# Mutations in a nanobody against a bacterial acyltransferase

Target, a bacterial acyltransferase: MWRGLFINWLASSPLLVNPVRASLMRLYGIRTTTNGIRPGCYFAGRDVVIGADTFVNYRCFFDGSAPIRIGKKCGIGMEVLFCTSTHIMGSATERAGHVNPQPITVGDGCWIGARSVILPGVTIGDGCVIGAGAVVNKDCAPNGMYAGVPARRVKELPVED

Starting nanobody, numbered sequentially: QVQLVESGGGLVQAGGSLRLSCAASGSIGRILIAGWYRQAPGKQRELVAAILSDGSIYYADSVKGRFTISRDNAKNTVYLQMNSLKPGDTAVYYCNLRLLGYYVTERYWGQGTQVTVSS

Modelled complex:
Amino acid sequence: MWRGLFINWLASSPLLVNPVRASLMRLYGIRTTTNGIRPGCYFAGRDVVIGADTFVNYRCFFDGSAPIRIGKKCGIGMEVLFCTSTHIMGSATERAGHVNPQPITVGDGCWIGARSVILPGVTIGDGCVIGAGAVVNKDCAPNGMYAGVPARRVKELPVED
Amino acid sequence: QVQLVESGGGLVQAGGSLRLSCAASGSIGRILIAGWYRQAPGKQRELVAAILSDGSIYYADSVKGRFTISRDNAKNTVYLQMNSLKPGDTAVYYCNLRLLGYYVTERYWGQGTQVTVSS
Repeated sequence: MWRGLFINWLASSPLLVNPVRASLMRLYGIRTTTNGIRPGCYFAGRDVVIGADTFVNYRCFFDGSAPIRIGKKCGIGMEVLFCTSTHIMGSATERAGHVNPQPITVGDGCWIGARSVILPGVTIGDGCVIGAGAVVNKDCAPNGMYAGVPARRVKELPVED
Repeated sequence: QVQLVESGGGLVQAGGSLRLSCAASGSIGRILIAGWYRQAPGKQRELVAAILSDGSIYYADSVKGRFTISRDNAKNTVYLQMNSLKPGDTAVYYCNLRLLGYYVTERYWGQGTQVTVSS
């Protein structure tokens, strides 16, 4: 409980240089070798892995109620939401039924556009581009550009050798 | 220590069929994405088909309706059934798995199997 307060209040401060912020996040339990995490990010849970050389821009939200795994060499735009919280759909009198958090996985080399929402249970394959403001409600096959609400594959991207 | 063993390639006449297999050995975790890629000489490698963790399937436009990807979780094997083959399908085909590890995800490639489609 107090560890979440520590990470979200102290470590996310704009007063810290990136390597200090990253070191505090590692001490809290966030698994990452990157130092490229900008201020204002919120980590509701600790079960987050951020791969090497991944950059996380300002004010991203990591739900973390189930595992979040982000690969290496990704670019995460500002205010991206990784939402792992969900519910089993209940009756008409209470649609948010039993909690049912689901993990999120992002492959290597992805570019996640600003203010996109990654919904619970989504796997994004390697080398994807997610358009700004997209709502990703389904898995994304590698090397595609996905955009819109809900996001759909709109362009084929080259595969790295 | 995952190893991928590919099989099923070879020479086939246009209009024929082949079935590629990719068997994963070792202690593997959950398969997040299983896919087949191909690379023709002088061309970029391209994604041909993939099975995603939510069960959805992706096919490149050039193979839709002709190729079918499937997997057998009990055998840790991924298949690519290739029907109505065309000379343009000639390439080295590679199996690729993205696996959920304890801390990070890991990507494994097969060595490749040659598919040659003659006119």

All structures were predicted, and every effect reported here was computed from them rather than measured.

## Asp54 to Asn and Tyr58 to Arg

Predicted affinity after these CDR2 mutations stood far below that of the starting design, which remained the baseline. Binder Asp54 had formed backbone-mediated hydrogen bonds with target Asp139. Binder Tyr58 had lain against target Ala141, Arg153 and Glu156, hydrogen-bonding to the glutamate. The variant could not be placed reliably, although an arginine near target Arg153 may have been repelled.

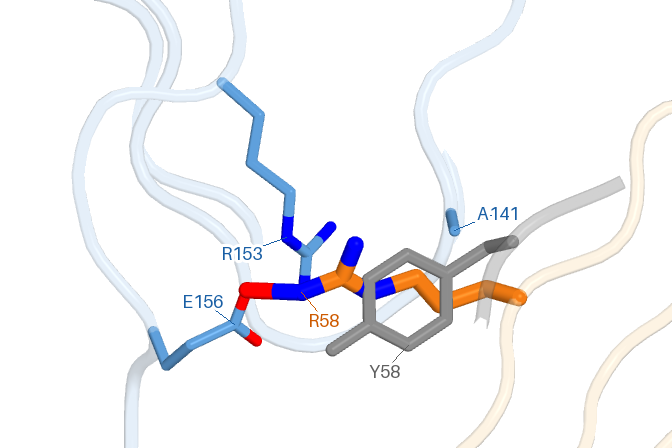
Binder Tyr58 to Arg (old side chain gray, new orange), with target Ala141, Arg153 and Glu156 (blue). The close-ups each come from a single predicted structure, whose polar contacts are dashed; some don't hold up in repeat predictions, and the text doesn't count them.

## Asp54 to Leu and Tyr103 to Asp

Following these mutations, the modelled complex showed impaired binding, and the baseline was kept. Binder Leu54 preserved a backbone hydrogen bond to target Asp139 and reached target Gly121. In CDR3, Tyr103 had rested on target Arg31 and bonded through its backbone to target Arg69, whereas the shorter Asp103 made no persistent contact.

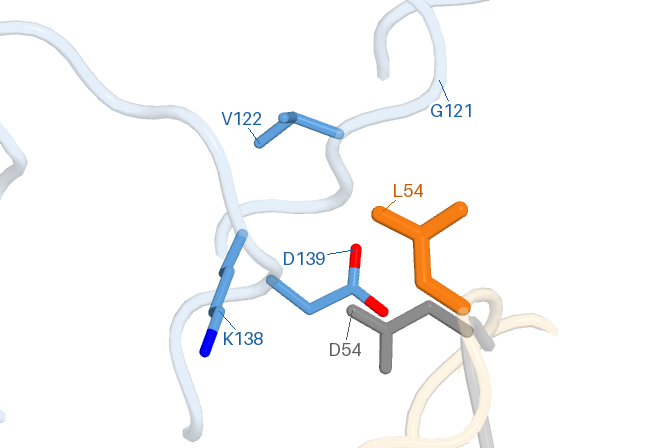
Binder Asp54 to Leu, with target Gly121, Lys138 and Asp139.

## Ser53 to Thr and Arg107 to Tyr

These mutations were expected to make binding much weaker and were dropped. In CDR2, Ser53 had hydrogen-bonded to target Thr123 and Asp139; in CDR3, Arg107 had formed a salt bridge with target Asp126. The variant's binding mode was uncertain, but threonine's extra methyl or the rigid tyrosine ring may have crowded these polar contacts.

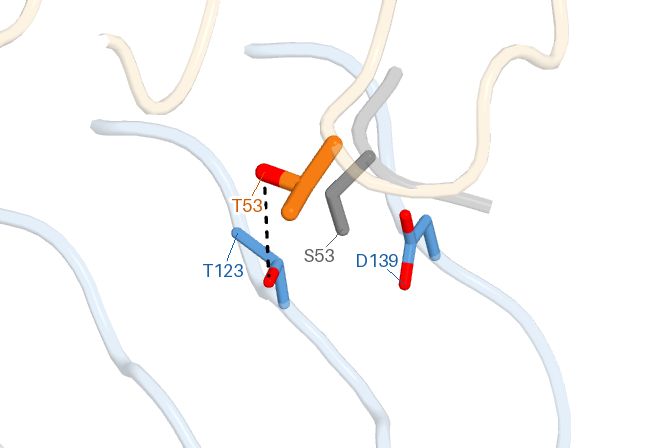
Binder Ser53 to Thr, with target Thr123 and Asp139.

## Leu52 to Gln and Tyr58 to Asn

This CDR2 pair greatly weakened predicted binding and was discarded. Binder Leu52 had packed against target Asp139 and Ala141, sharing the alanine with binder Tyr58. No dependable complex emerged, possibly because the amides offered less nonpolar surface to this patch.

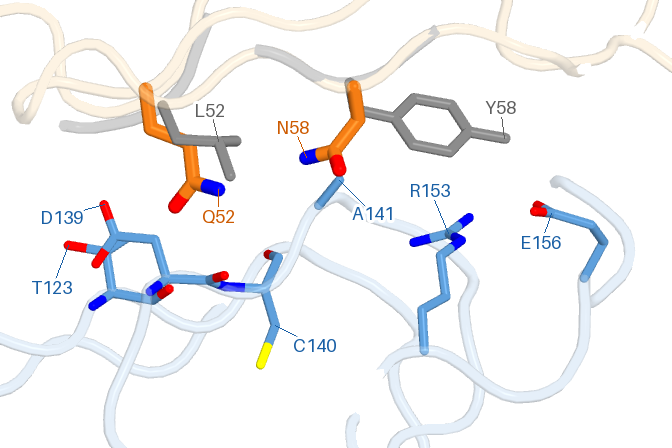
Binder Leu52 to Gln and Tyr58 to Asn, overlaid on the baseline pose, with target Asp139, Ala141, Arg153 and Glu156.

## Val104 to Asn and Arg107 to Asn

Computed affinity after these CDR3 mutations stood above that of the baseline, and both were carried forward. Binder Val104 had only grazed target Val49, while Asn104 packed against the target's strand residues Val49 and Arg69. Binder Asn107 replaced the salt bridge to target Asp126 with a hydrogen bond, suggesting that a neutral partner sufficed. Neither mutation's contribution was isolated.

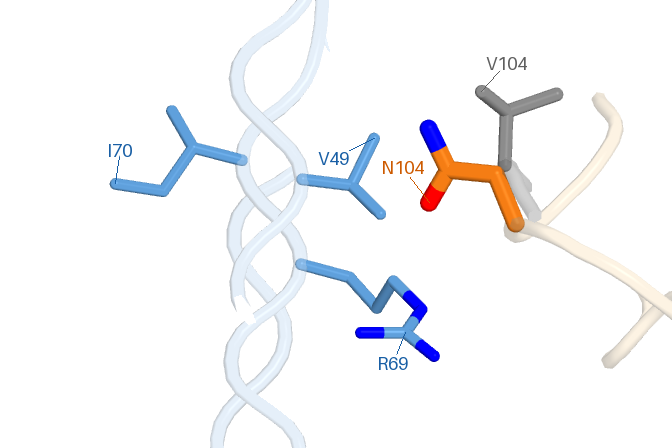
Binder Val104 to Asn, with target Val49, Arg69 and Ile70.

## Arg98 to Tyr and Tyr103 to Leu

With these CDR3 mutations, the complex showed severely impaired predicted binding, leaving the baseline unchanged. Binder Arg98 had formed salt bridges with target Asp108 and Asp126, and binder Tyr103 had covered target Arg31. The variant's position was unresolved; adding a bulky ring at 98, removing one at 103, or both could have been responsible.

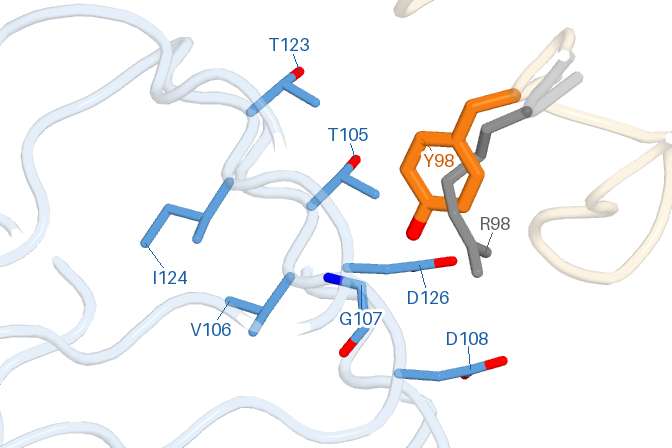
Binder Arg98 to Tyr, with target Asp108, Thr123 and Asp126.

## Asp54 to Tyr and Ser56 to Thr

There was reason to expect much weaker binding from this CDR2 variant, and it was set aside. Binder Asp54 had hydrogen-bonded with target Asp139 despite their like charges, while binder Ser56 had only brushed that residue. No reliable pose resulted, perhaps because tyrosine fitted poorly where the loops met closely.

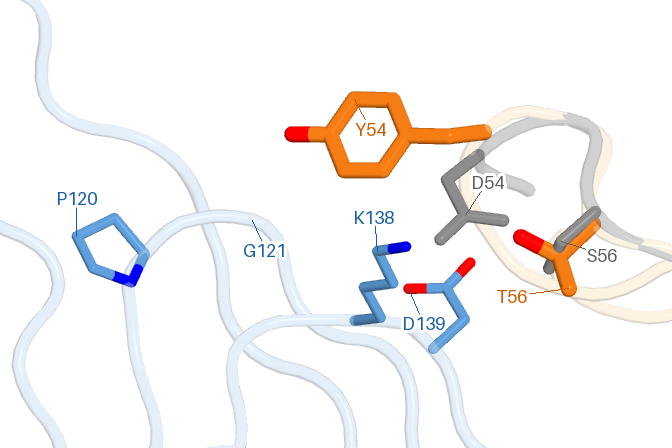
Binder Asp54 to Tyr and Ser56 to Thr, overlaid on the baseline pose, with target Gly121, Lys138 and Asp139.

## Ala50 to Leu and Tyr58 to Asn

These CDR2 mutations sharply weakened computed binding and were not retained. Binder Ala50 had made marginal contact with target Pro142, and the variant could not be positioned with confidence. Leucine may have been too large, although the repeated decline with Asn58 pointed to the missing tyrosine contacts with target Ala141, Arg153 and Glu156.

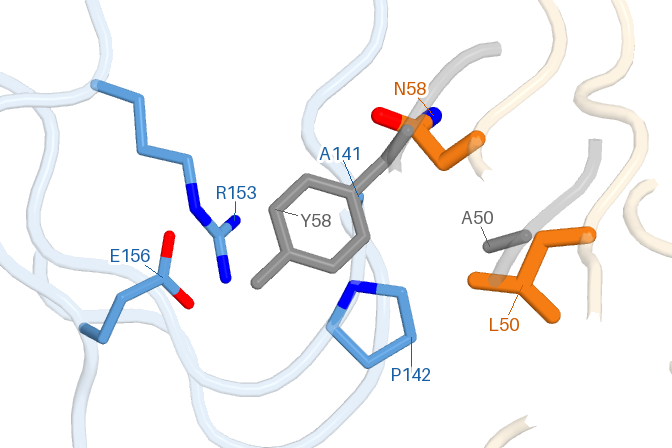
Binder Ala50 to Leu and Tyr58 to Asn, with target Ala141, Pro142, Arg153 and Glu156.

## Leu99 to Ile and Asn104 to Pro

Predicted affinity for this CDR3 variant fell below that of the baseline, which was retained. Neither residue at binder position 99 consistently reached the target. Binder Pro104 kept contact with target Val49 but lost target Arg69, and binder Tyr103 lost its backbone hydrogen bond to that arginine. Proline's constrained backbone may have reshaped the loop.

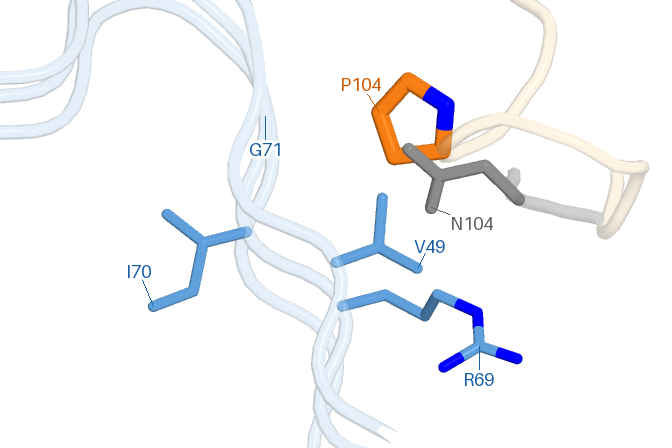
Binder Asn104 to Pro, with target Val49, Arg69 and Ile70.

## Leu52 to Met and Arg98 to Met

Following these mutations, the modelled complex showed improved binding, and the variant became the baseline. Binder Met52 kept leucine's packing against target Asp139 and Ala141, though not a contact with Cys140. Binder Met98 exchanged the salt bridges to target Asp108 and Asp126 for packing on target Thr123. That threonine also gained contact with CDR1 Leu32 and lost its hydrogen bond to binder Ser53. The salt bridges thus appeared dispensable, at least with a flexible nonpolar replacement.

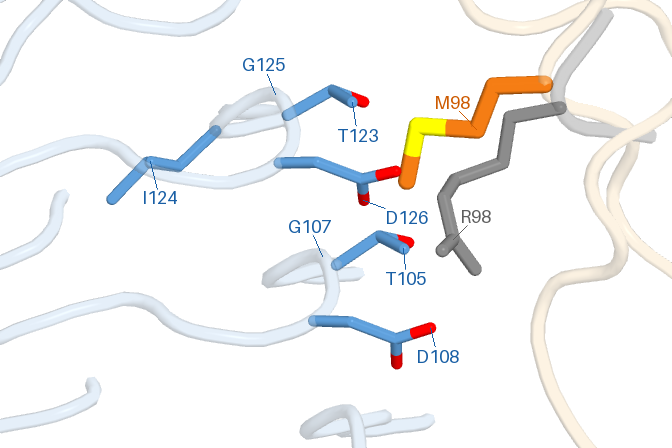
Binder Arg98 to Met, with target Asp108, Thr123 and Asp126.

## Leu100 to Arg and Thr105 to His

These CDR3 mutations were expected to make binding stronger, and both joined the baseline. Binder Thr105 had scarcely reached the target's own Thr105, whereas His105 packed against target Thr105 and Gly107 and hydrogen-bonded to target Asp108. Binder position 100 stayed peripheral, shifting from target Arg69 to Pro103, and binder Leu32 lost target Thr123. Histidine's longer reach was a plausible explanation, but it was not tested alone.

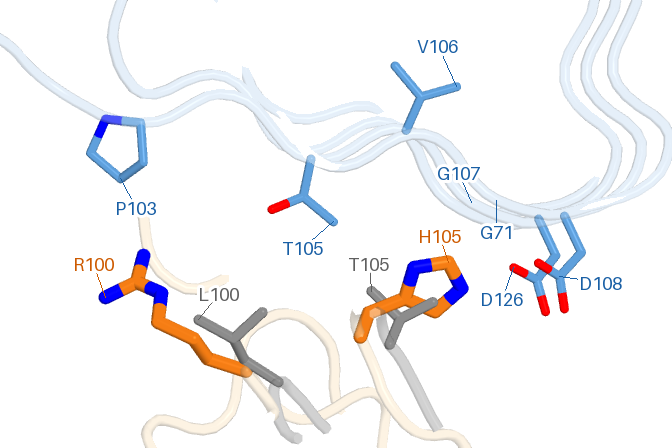
Binder Leu100 to Arg and Thr105 to His, with target Pro103, Thr105, Gly107 and Asp108.

## Arg100 to Met and Asn104 to Met

This pair weakened predicted binding and was not adopted. Binder Met100 gained packing on target Thr105. Binder Met104 touched target Val49 and Gly71, but gave up target Arg69 and the hydrogen bond that Asn104 made to the target Ile70 backbone in this baseline. The new packing apparently did not compensate.

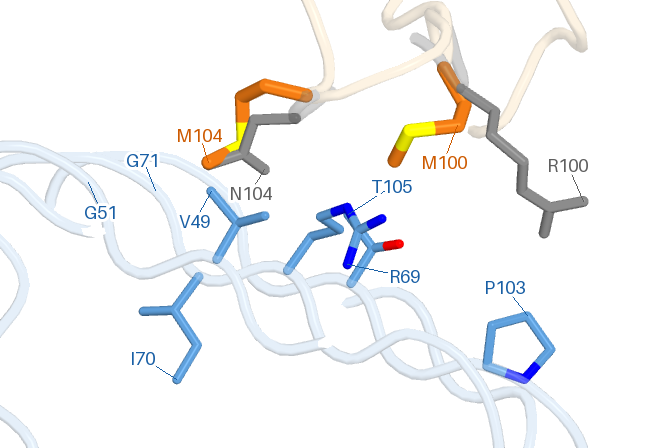
Binder Arg100 to Met and Asn104 to Met, with target Val49, Arg69, Ile70 and Thr105.

## Tyr58 to Gln and Tyr103 to Leu

Modelled affinity after these mutations stood far below that of the baseline, so neither was kept. Binder Gln58 still met target Ala141 and Arg153 but lost Glu156. Binder Leu103 retained the backbone bond to target Arg69 but lost Arg31. Elsewhere, binder Leu47 left target Pro142, and binder Ser53 lost its backbone bond to target Asp139. Binder Leu32 and Arg45 gained target Thr123 and Val159, respectively, suggesting a shifted pose.

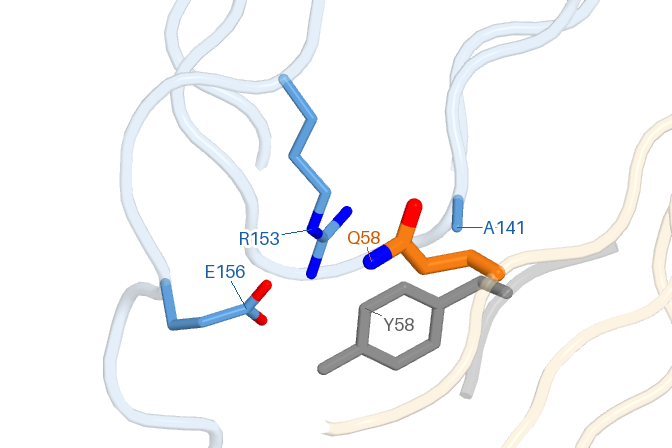
Binder Tyr58 to Gln, with target Ala141, Arg153 and Glu156.

## Tyr58 to Lys and Asn104 to Tyr

The complex showed impaired predicted binding following these mutations, and the baseline stood. Binder Lys58 formed a salt bridge with target Glu156 but lay near the like-charged target Arg153, possibly offsetting that attraction. Binder Tyr104 contacted target Val49 and Gly51 while losing Arg69 and Ile70. Binder Leu47 and His105 also lost packing, although Leu32 regained target Thr123.

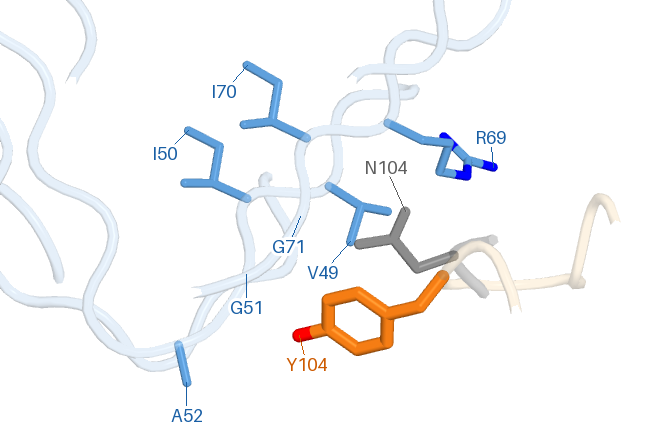
Binder Asn104 to Tyr, with target Val49, Gly51, Arg69 and Ile70.

## Asp54 to Tyr and Asn104 to Ile

There was reason to expect weaker binding from these mutations, and they were dropped. Binder Tyr54 only skimmed target Gln102, Gly121 and Asp139, and the hydrogen bonds from binder positions 53 and 54 to that aspartate disappeared. Binder Ile104, whose side chain cannot hydrogen-bond, kept only target Val49.

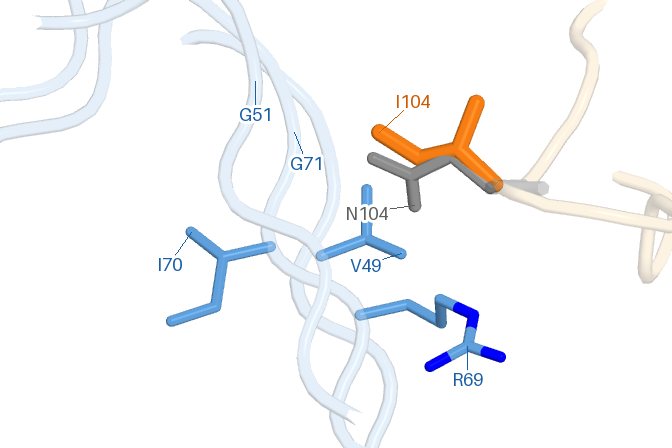
Binder Asn104 to Ile, with target Val49, Arg69 and Ile70.

## Final design and target preferences

The best design combined Leu52 to Met, Arg98 to Met, Leu100 to Arg, Val104 to Asn, Thr105 to His and Arg107 to Asn. Its interface was modelled confidently, and its predicted binding far exceeded that of the starting nanobody.

Final sequence: QVQLVESGGGLVQAGGSLRLSCAASGSIGRILIAGWYRQAPGKQRELVAAIMSDGSIYYADSVKGRFTISRDNAKNTVYLQMNSLKPGDTAVYYCNLMLRGYYNHENYWGQGTQVTVSS

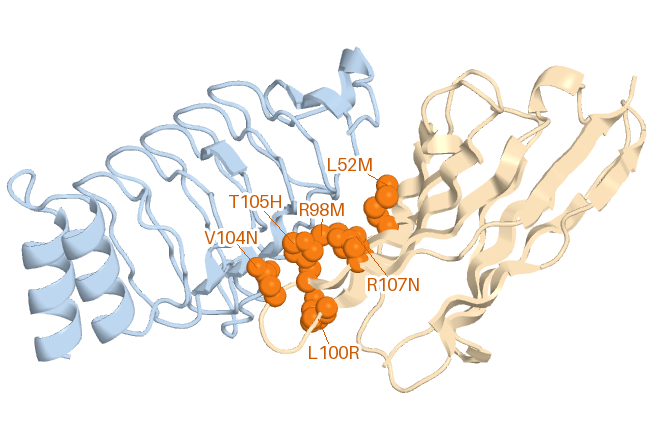
The final complex, with the target pale blue, the binder pale orange and mutated side chains as orange spheres.

Because mutations came in pairs, preferences at individual positions remained inferences. In CDR2, the predictions favored small hydrogen-bonding residues, Ser53 and Asp54, against target Asp139, with a nonpolar side chain at 52. Binder Tyr58 supplied both a broad surface for target Ala141 and Arg153 and a hydrogen bond to target Glu156. Binder Leu32, Ile33, Tyr37 and Leu47 added packing but were never varied.

In CDR3, the predictions favored flexible, nonpolar Met98 on target Thr123 and aromatic Tyr103 on target Arg31. Polar binder residues Asn104, His105 and Asn107 suited the target's Ile70 backbone, Asp108 and Asp126, respectively, with no salt bridge needed. The predictions argued against replacing Tyr58 or Tyr103, enlarging binder residues 53 or 54, and placing proline or larger hydrophobic side chains at 104.